# A minibinder against a Bacillus cereus tetratricopeptide repeat protein

The target is a tetratricopeptide repeat protein from Bacillus cereus.

Target sequence: MSRRKWIFIVHNRFHFLEGYLVSLEMVPAPKTDWEASTWLYTVIGDTYLIKDDYEMAKSNFYNALNCPDGISTSLILLRLGESLFECGELEKAKKYLLKAYMLEGYKIFFEEDDKYFDLIKDII

Starting binder sequence: MKFFKKDKEFIKEIKNPEIRKNTKRILKIFKKYSGEDIGDNEEFLIEIGEELKKLVELVKKYKSQ

The predicted pose of the binder on its target:
């Protein structure tokens, strides 16, 4: 059994998305003031990525960027770039994939589909 | 990663003590796995899933009063 299928089964069995959304509702406004929001938007985005809902993934990763340390977190930039790529927004995908590369270099792409790094390799 | 000063204030504002404890555990789990690709980390997903399930049950219980 692949690790992705096991992780997906665990996500659905524990109702992860509902739990994340309930947790996010408890964060006081403005949500962008709280480190908890950075992490909640990130895991919500990851959940939508696993479900292949790239529009919802994109939305949540954008929200994570606006929360504490979001713009300096290479993983969030990578996941936003990937979500944008899958939504067909290739120019914006280049922007965020390049930012992720500038923070951590090629190693952040090591376990990712090659298409994401291929999008930016001709730029640098 | 560490909790900011404001995050401590947020936790204090949760009135229900069971929900407050559970939320604190959830945030500690995020801190424990900070810097990792948590979407693919099985240990994180099991730990957070148990606490998220408990949180949902607590919130539903509180709302049904």
């Amino acid at each position: 059994m692949s690790r992705r299928k096991w992780i997906f089964i665990v996500h659905n069995r524990f109702h992860f998305l509902e739990g994340y959304l309930v947790s996010l509702e408890m964060v006081p406004a403005p949500k962008t003031d709280w480190e908890a929001s950075t992490w909640l938007y990130t895991v919500i985005g990851d959940t939508y990525l696993i479900k292949d809902d790239y529009e919802m993934a994109k939305s949540n990763f954008y929200n994570a960027l606006n929360c504490p340390d979001g713009i300096s977190t290479s993983l969030i930039l990578l996941r936003l770039g990937e979500s944008l790529f899958e939504c067909g927004e290739l120019e914006k995908a280049k922007k965020y994939l390049l930012k992720a590369y500038m923070l951590e270099g090629y190693k952040i792409f090591f376990e990712e589909d090659d298409k994401y790094f291929d999008l930016i390799k001709d730029i640098i | 990663m560490k909790f900011f000063k404001k995050d401590k204030e947020f936790i204090k504002e949760i009135k229900n003590p069971e929900i407050r404890k559970n939320t604190k555990r959830i945030l500690k789990i995020f801190k424990k796995y900070s810097g990792e690709d948590i979407g693919d980390n099985e240990e994180f997903l099991i730990e957070i899933g148990e606490e998220l399930k408990k949180l949902v049950e607590l919130v539903k219980k509180y709302k049904s009063q």

Every complex here is a computed model, and every binding outcome is a prediction drawn from those models rather than a measurement.

## The binder's leading loop and first two helices

With I19F, in the binder's second helix, the predicted affinity for the target falls. Neither the starting design nor this mutant can be placed reliably on the target, so there are no contacts to explain why the larger, aromatic side chain does worse. The starting design remains the best so far.

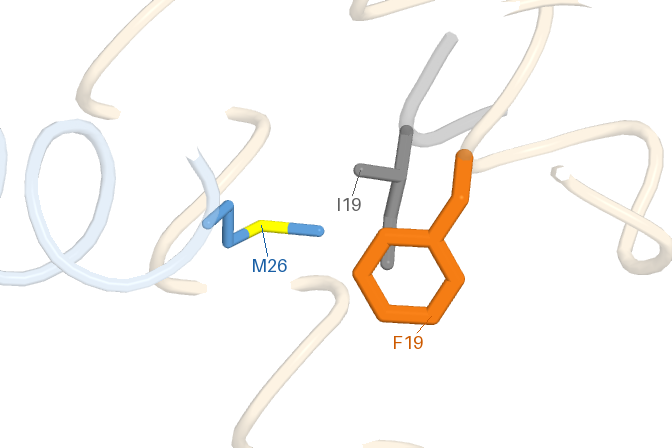
Binder mutation I19F beside target M26, with the old side chain in gray, the new one in orange and the target in blue. Each close-up shows one of several predicted models, with close polar atoms joined by dashes; only those that persist from model to model count as bonds in the text.

The F4H variant, altered in the binder's leading loop, shows essentially unchanged binding in the prediction. Histidine offers a smaller, more polar ring than phenylalanine, but the binder's position on the target is uncertain with either one. F4 stays.

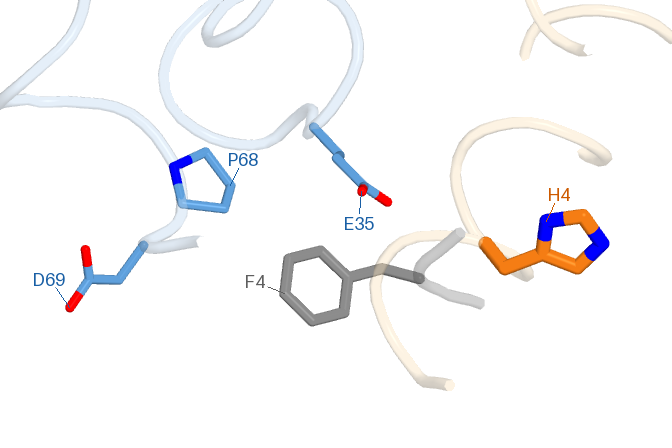
Binder mutation F4H with target E35, P68 and D69.

Introduced into the binder's first helix, F10L is a large improvement for predicted binding. The binder now takes up a well-defined position, with its L10 resting against target V27 and W34. Leucine is hydrophobic like phenylalanine, but smaller and branched, and it may fit between these nonpolar side chains where a rigid ring cannot. This mutant becomes the best design so far.

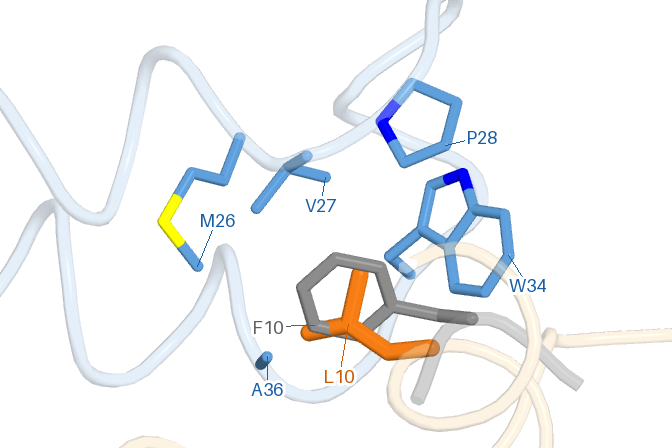
Binder mutation F10L with target M26, V27, P28, W34 and A36.

With F30W in the binder's second helix and K60L in its third, the predicted affinity falls sharply. In the best design so far, binder F30 lies against target W39 and V43, and binder K60 forms a salt bridge with target E18. The mutant has no dependable placement. Tryptophan may crowd the hydrophobic patch, and leucine cannot pair with a glutamate, but the two effects cannot be separated. Neither mutation is kept.

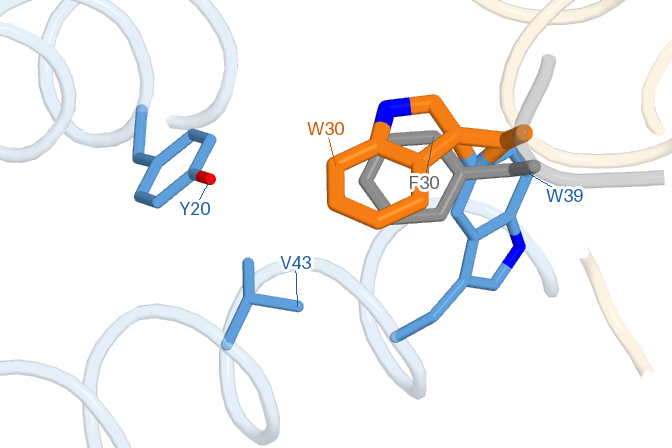
Binder mutation F30W with target Y20, W39 and V43.

The E13F variant, altered in the binder's first helix, shows reduced binding in the prediction. Binder E13 touches target P28, while the phenylalanine reaches both P28 and W34. The binder shifts, however. Its L10 gains contact with target P28, but its K5 loses a backbone hydrogen bond to target E35, and its T23 and F30 come away from target M26 and V43, respectively. The local gain seems to cost more across the rest of the interface than it is worth, and E13 stays.

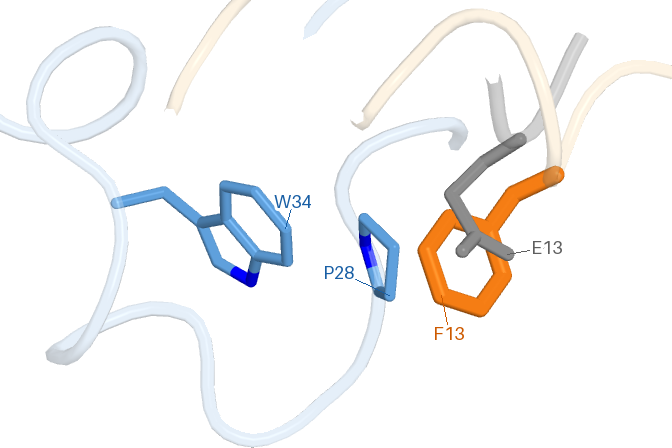
Binder mutation E13F with target P28 and W34.

Introduced together, K6I in the binder's leading loop and E9H in its first helix are a major setback for predicted binding. Beforehand, binder K6 makes a salt bridge with target E35 and binder E9 leans on target W34. Afterward, the complex is too uncertain to read. Losing the charge pair is a plausible cause, though the histidine may also contribute. Both mutations are dropped.

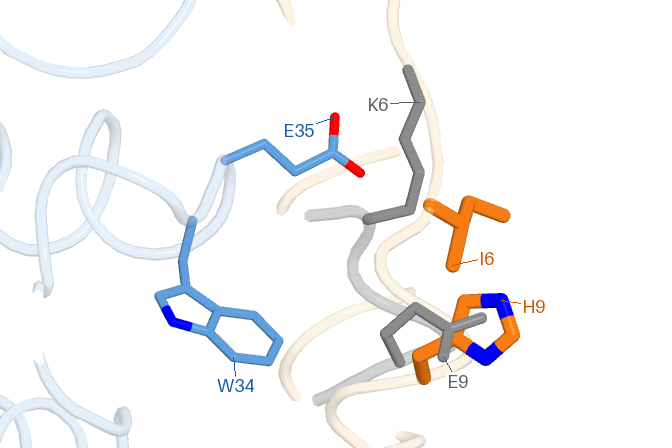
Binder mutations K6I and E9H, overlaid on the earlier design's pose, with target W34 and E35.

## The third helix and the loop leading into it

With I46Y and L52Q, both in the binder's third helix, the computed affinity falls. Binder I46 only grazes target F14, and the tyrosine lies against target F8 instead. Binder L52 covers target F16, G19 and Y20, whereas the glutamine gives up F16, keeps the other two and forms a hydrogen bond to target S23.

Elsewhere, binder E43 gains a salt bridge to target K5, and binder L45 and I48 pick up target I9 and Y20, respectively, while binder T23 leaves target M26. The new contacts may not make up for the lost packing, but neither mutation can be blamed alone. The pair is not carried forward.

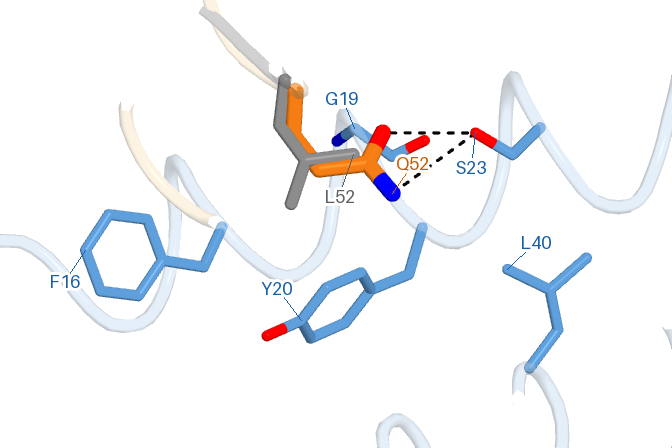
Binder mutation L52Q with target F16, G19, Y20, S23 and L40.

The E42K variant, a charge reversal early in the binder's third helix, shows weaker predicted binding. Binder E42 rests against target W6, while the lysine finds no lasting partner, and binder T23 again loses target M26. Lysine can interact favorably with a tryptophan ring, but the geometry here apparently does not support that. E42 is retained.

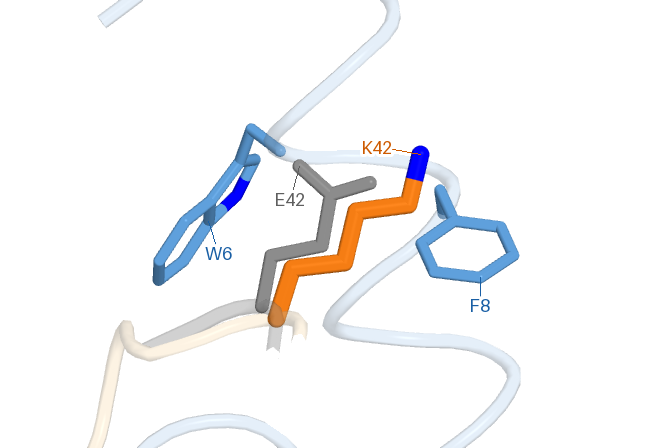
Binder mutation E42K with target W6 and F8.

Made in two of the binder's loops, K6F and I38S are a severe setback for predicted binding. They replace the lysine that pairs with target E35 and the isoleucine that sits on target V43, and the mutant has no clear binding position. Phenylalanine carries no charge, and serine offers little nonpolar surface, so either change could be responsible. Both mutants lacking binder K6 fare badly, which suggests a role for its salt bridge without isolating it. The best design so far is unchanged.

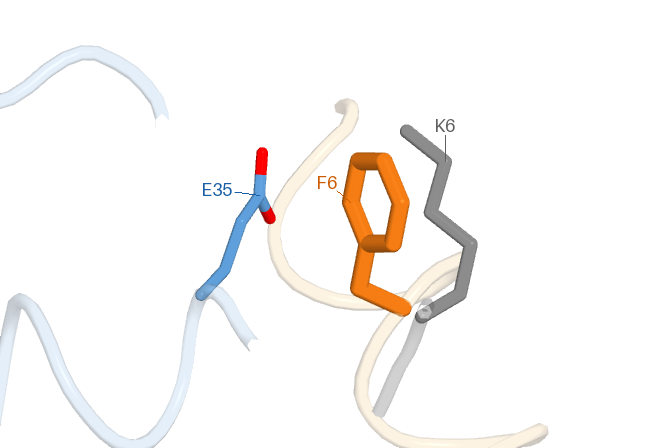
Binder mutation K6F with target E35.

With L45F, in the binder's third helix, the modelled affinity drops. Binder L45 touches target W6 and F16, and the phenylalanine keeps F16 but trades W6 for target R13. The backbone of binder G39 also gains a hydrogen bond to that arginine, and binder D37 moves away from the like charge of target E112. Those two changes look helpful, so the contacts explain the result poorly, although the loss of target W6 may matter. L45 stays.

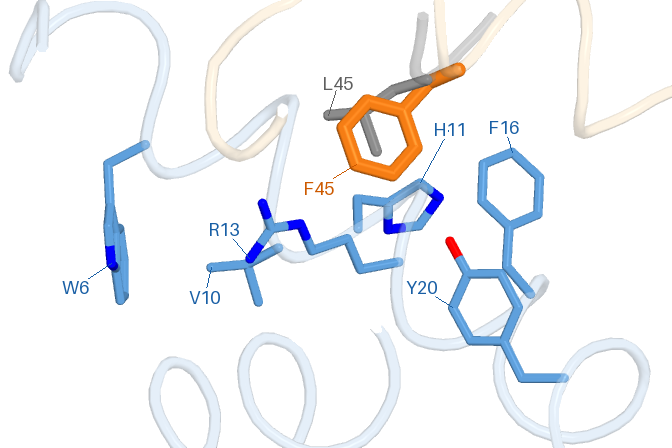
Binder mutation L45F with target residues including W6, R13 and F16.

## The binder's face toward target W34 and W39

The L27Y variant, altered in the binder's second helix, shows greatly reduced binding in the prediction. Binder L27 nestles against target W39, and with tyrosine there the binder no longer settles in a reliable position. The longer ring and its hydroxyl may be hard to accommodate against the tryptophan. The mutation is discarded.

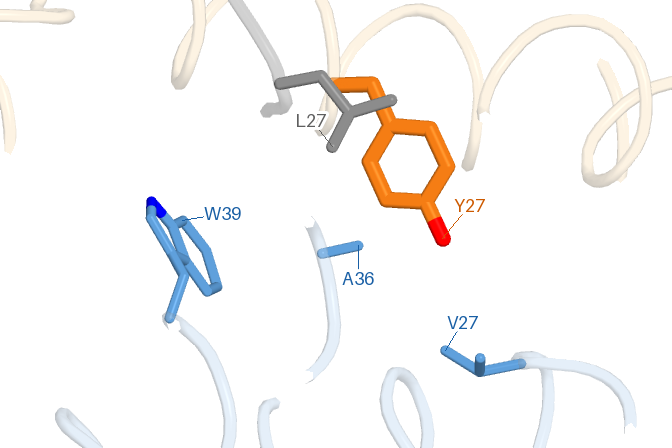
Binder mutation L27Y with target V27, A36 and W39.

Placed in the binder's first helix, L10R is a setback for predicted binding. The leucine's contacts with target V27 and W34 give way to an uncertain complex, as with the original phenylalanine. Arginine would bring a long, charged side chain into a nonpolar site, which seems to prefer a hydrophobic residue of moderate size. L10 is kept.

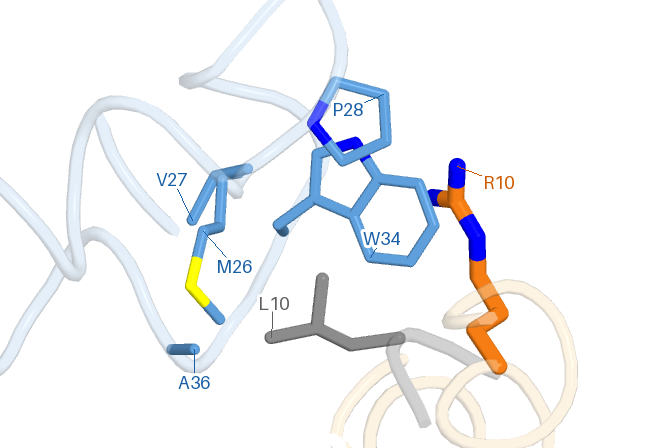
Binder mutation L10R, overlaid on the earlier design's pose, with target M26, V27, P28, W34 and A36.

With L27E, in the binder's second helix, the predicted affinity falls steeply. Where the leucine lies on target W39, the mutant yields no trustworthy arrangement. Burying a carboxylate is costly because it must shed water. Taken with the tyrosine result, this suggests that binder position 27 needs to be both nonpolar and compact. L27 remains.

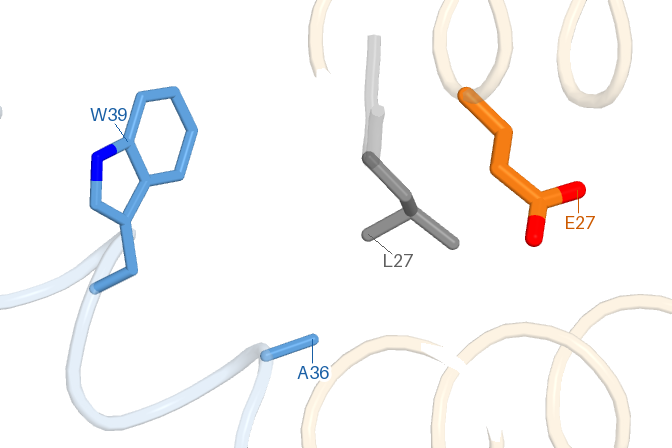
Binder mutation L27E with target A36 and W39.

## The binder's surface and the loop beside target V43

The variant carrying K21E in the binder's second helix and Y62E in its third shows improved binding in the prediction. Neither position holds a persistent contact with the target, before or after. Elsewhere, binder D40 moves away from the like charge of target E111, and binder L10 loses touch with target V27.

These contacts do not clearly explain the gain. The mutations make the binder more negative and could act through overall charge or helix behavior, but neither is tested alone. Both join F10L in the best design so far.

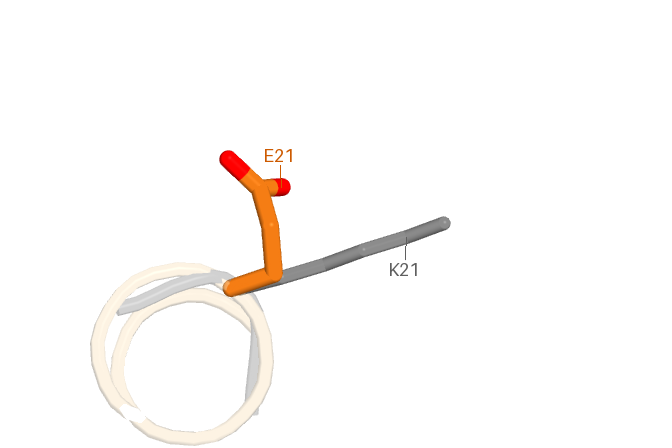
Binder mutation K21E, with no target residue near enough to be drawn.

Introduced into the loop before the binder's third helix, I38L is a large improvement for predicted binding. Both side chains lie against target V43. With leucine, the backbone of binder G39 gains a hydrogen bond to target D46 and binder L10 regains target V27, although binder D37 now sits near the like charge of target D46.

Leucine branches one carbon farther from the backbone than isoleucine does. That may let the loop settle into a better shape while preserving its hydrophobic contact. I38L is carried forward.

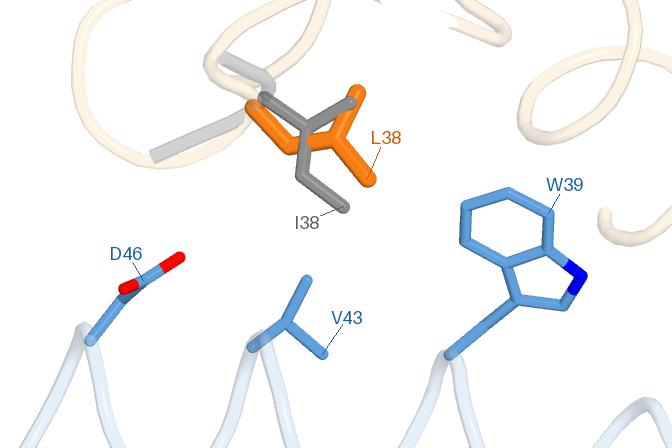
Binder mutation I38L with target W39, V43 and D46.

## Around target P68, W34 and F14

With F4W in the binder's leading loop and L10M in its first helix, the computed affinity falls a long way. The tryptophan keeps the contact of binder F4 with target P68 and adds target D33. The methionine keeps target V27 and W34 and adds target P28 and A36. Binder F30 also gains target L40, but binder T23 and L55 both lose target M26.

The new side chains reach farther and may ease the binder off that methionine, though the share of each is unknown. Neither mutation is kept.

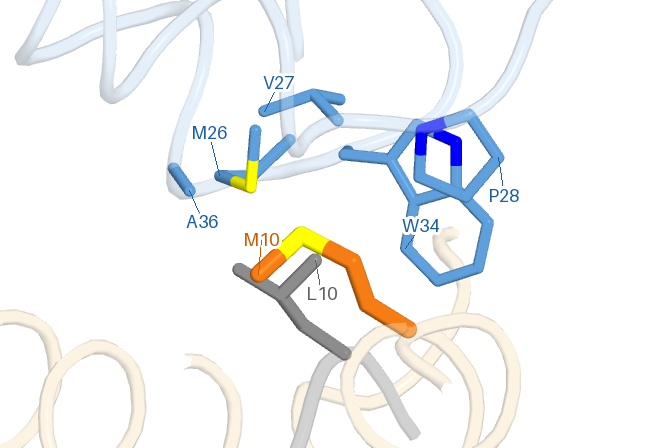
Binder mutation L10M with target M26, V27, P28, W34 and A36.

The I46V variant, altered in the binder's third helix, shows about the same predicted binding. Binder I46 only brushes target R13 and F14, and the valine is similarly loose against target V10 and F14. Binder D7 gains a hydrogen bond to the backbone of target A36, with no evident benefit. A side chain so lightly engaged can probably spare a carbon. The best design so far keeps I46.

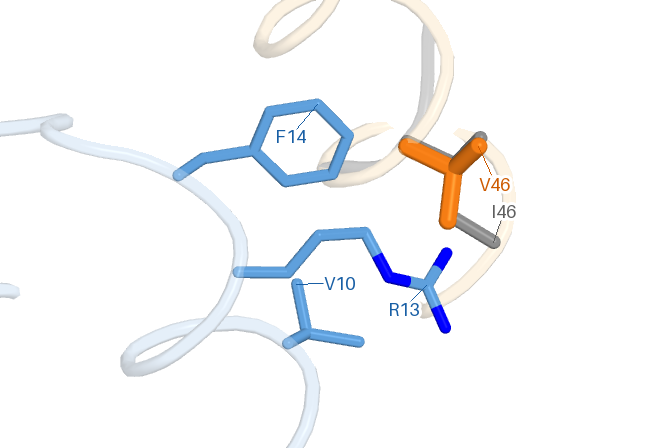
Binder mutation I46V with target V10, R13 and F14.

## The whole interface

The best design overall carries F10L, K21E, I38L and Y62E. Its predicted binding is far better than that of the starting design, and its interface is modelled with confidence.

Final binder sequence: MKFFKKDKELIKEIKNPEIRENTKRILKIFKKYSGEDLGDNEEFLIEIGEELKKLVELVKKEKSQ

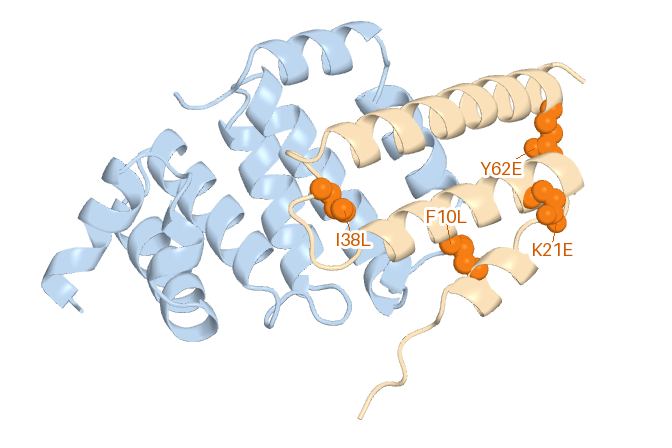
The final complex, with the target in pale blue, the binder in pale orange and the side chains that differ from the start as orange spheres.

The predictions favor a binder that covers this target's nonpolar patches with closely fitted hydrophobic side chains. Leucine is preferred at binder position 10 against target V27 and W34, at 27 against target W39, at 38 against target V43, and at 45 against target W6 and F16. Binder F30, on target W39 and V43, and binder L52, on target G19 and Y20, also appear worth keeping, though the evidence comes from paired mutations. Target M26 is covered by binder I14, I19, T23 and L55, and every mutant seen to break its contact with T23 is predicted to bind less well.

Around these patches, the favored design pairs binder K6 with target E35, binder K60 with target E18, and binder D37 with target R79. The backbone of binder K5 forms hydrogen bonds to target D33 and E35, and that of binder G39 to target D46. Glutamate does better than the alternatives tried at binder positions 13 and 42, and is favored jointly at 21 and 62, away from the target. Some like charges are tolerated, since binder D7, D37 and D40 lie near target E35, D46 and E111 in the final model.

The predictions argue against aromatic rings at binder positions 10, 13, 19, 27 and 45, against arginine at 10 or glutamate at 27, and, less certainly, against removing the salt-bridging lysines. They favor side chains that fit their own site while leaving the rest of the interface seated, even over ones that touch more of the target.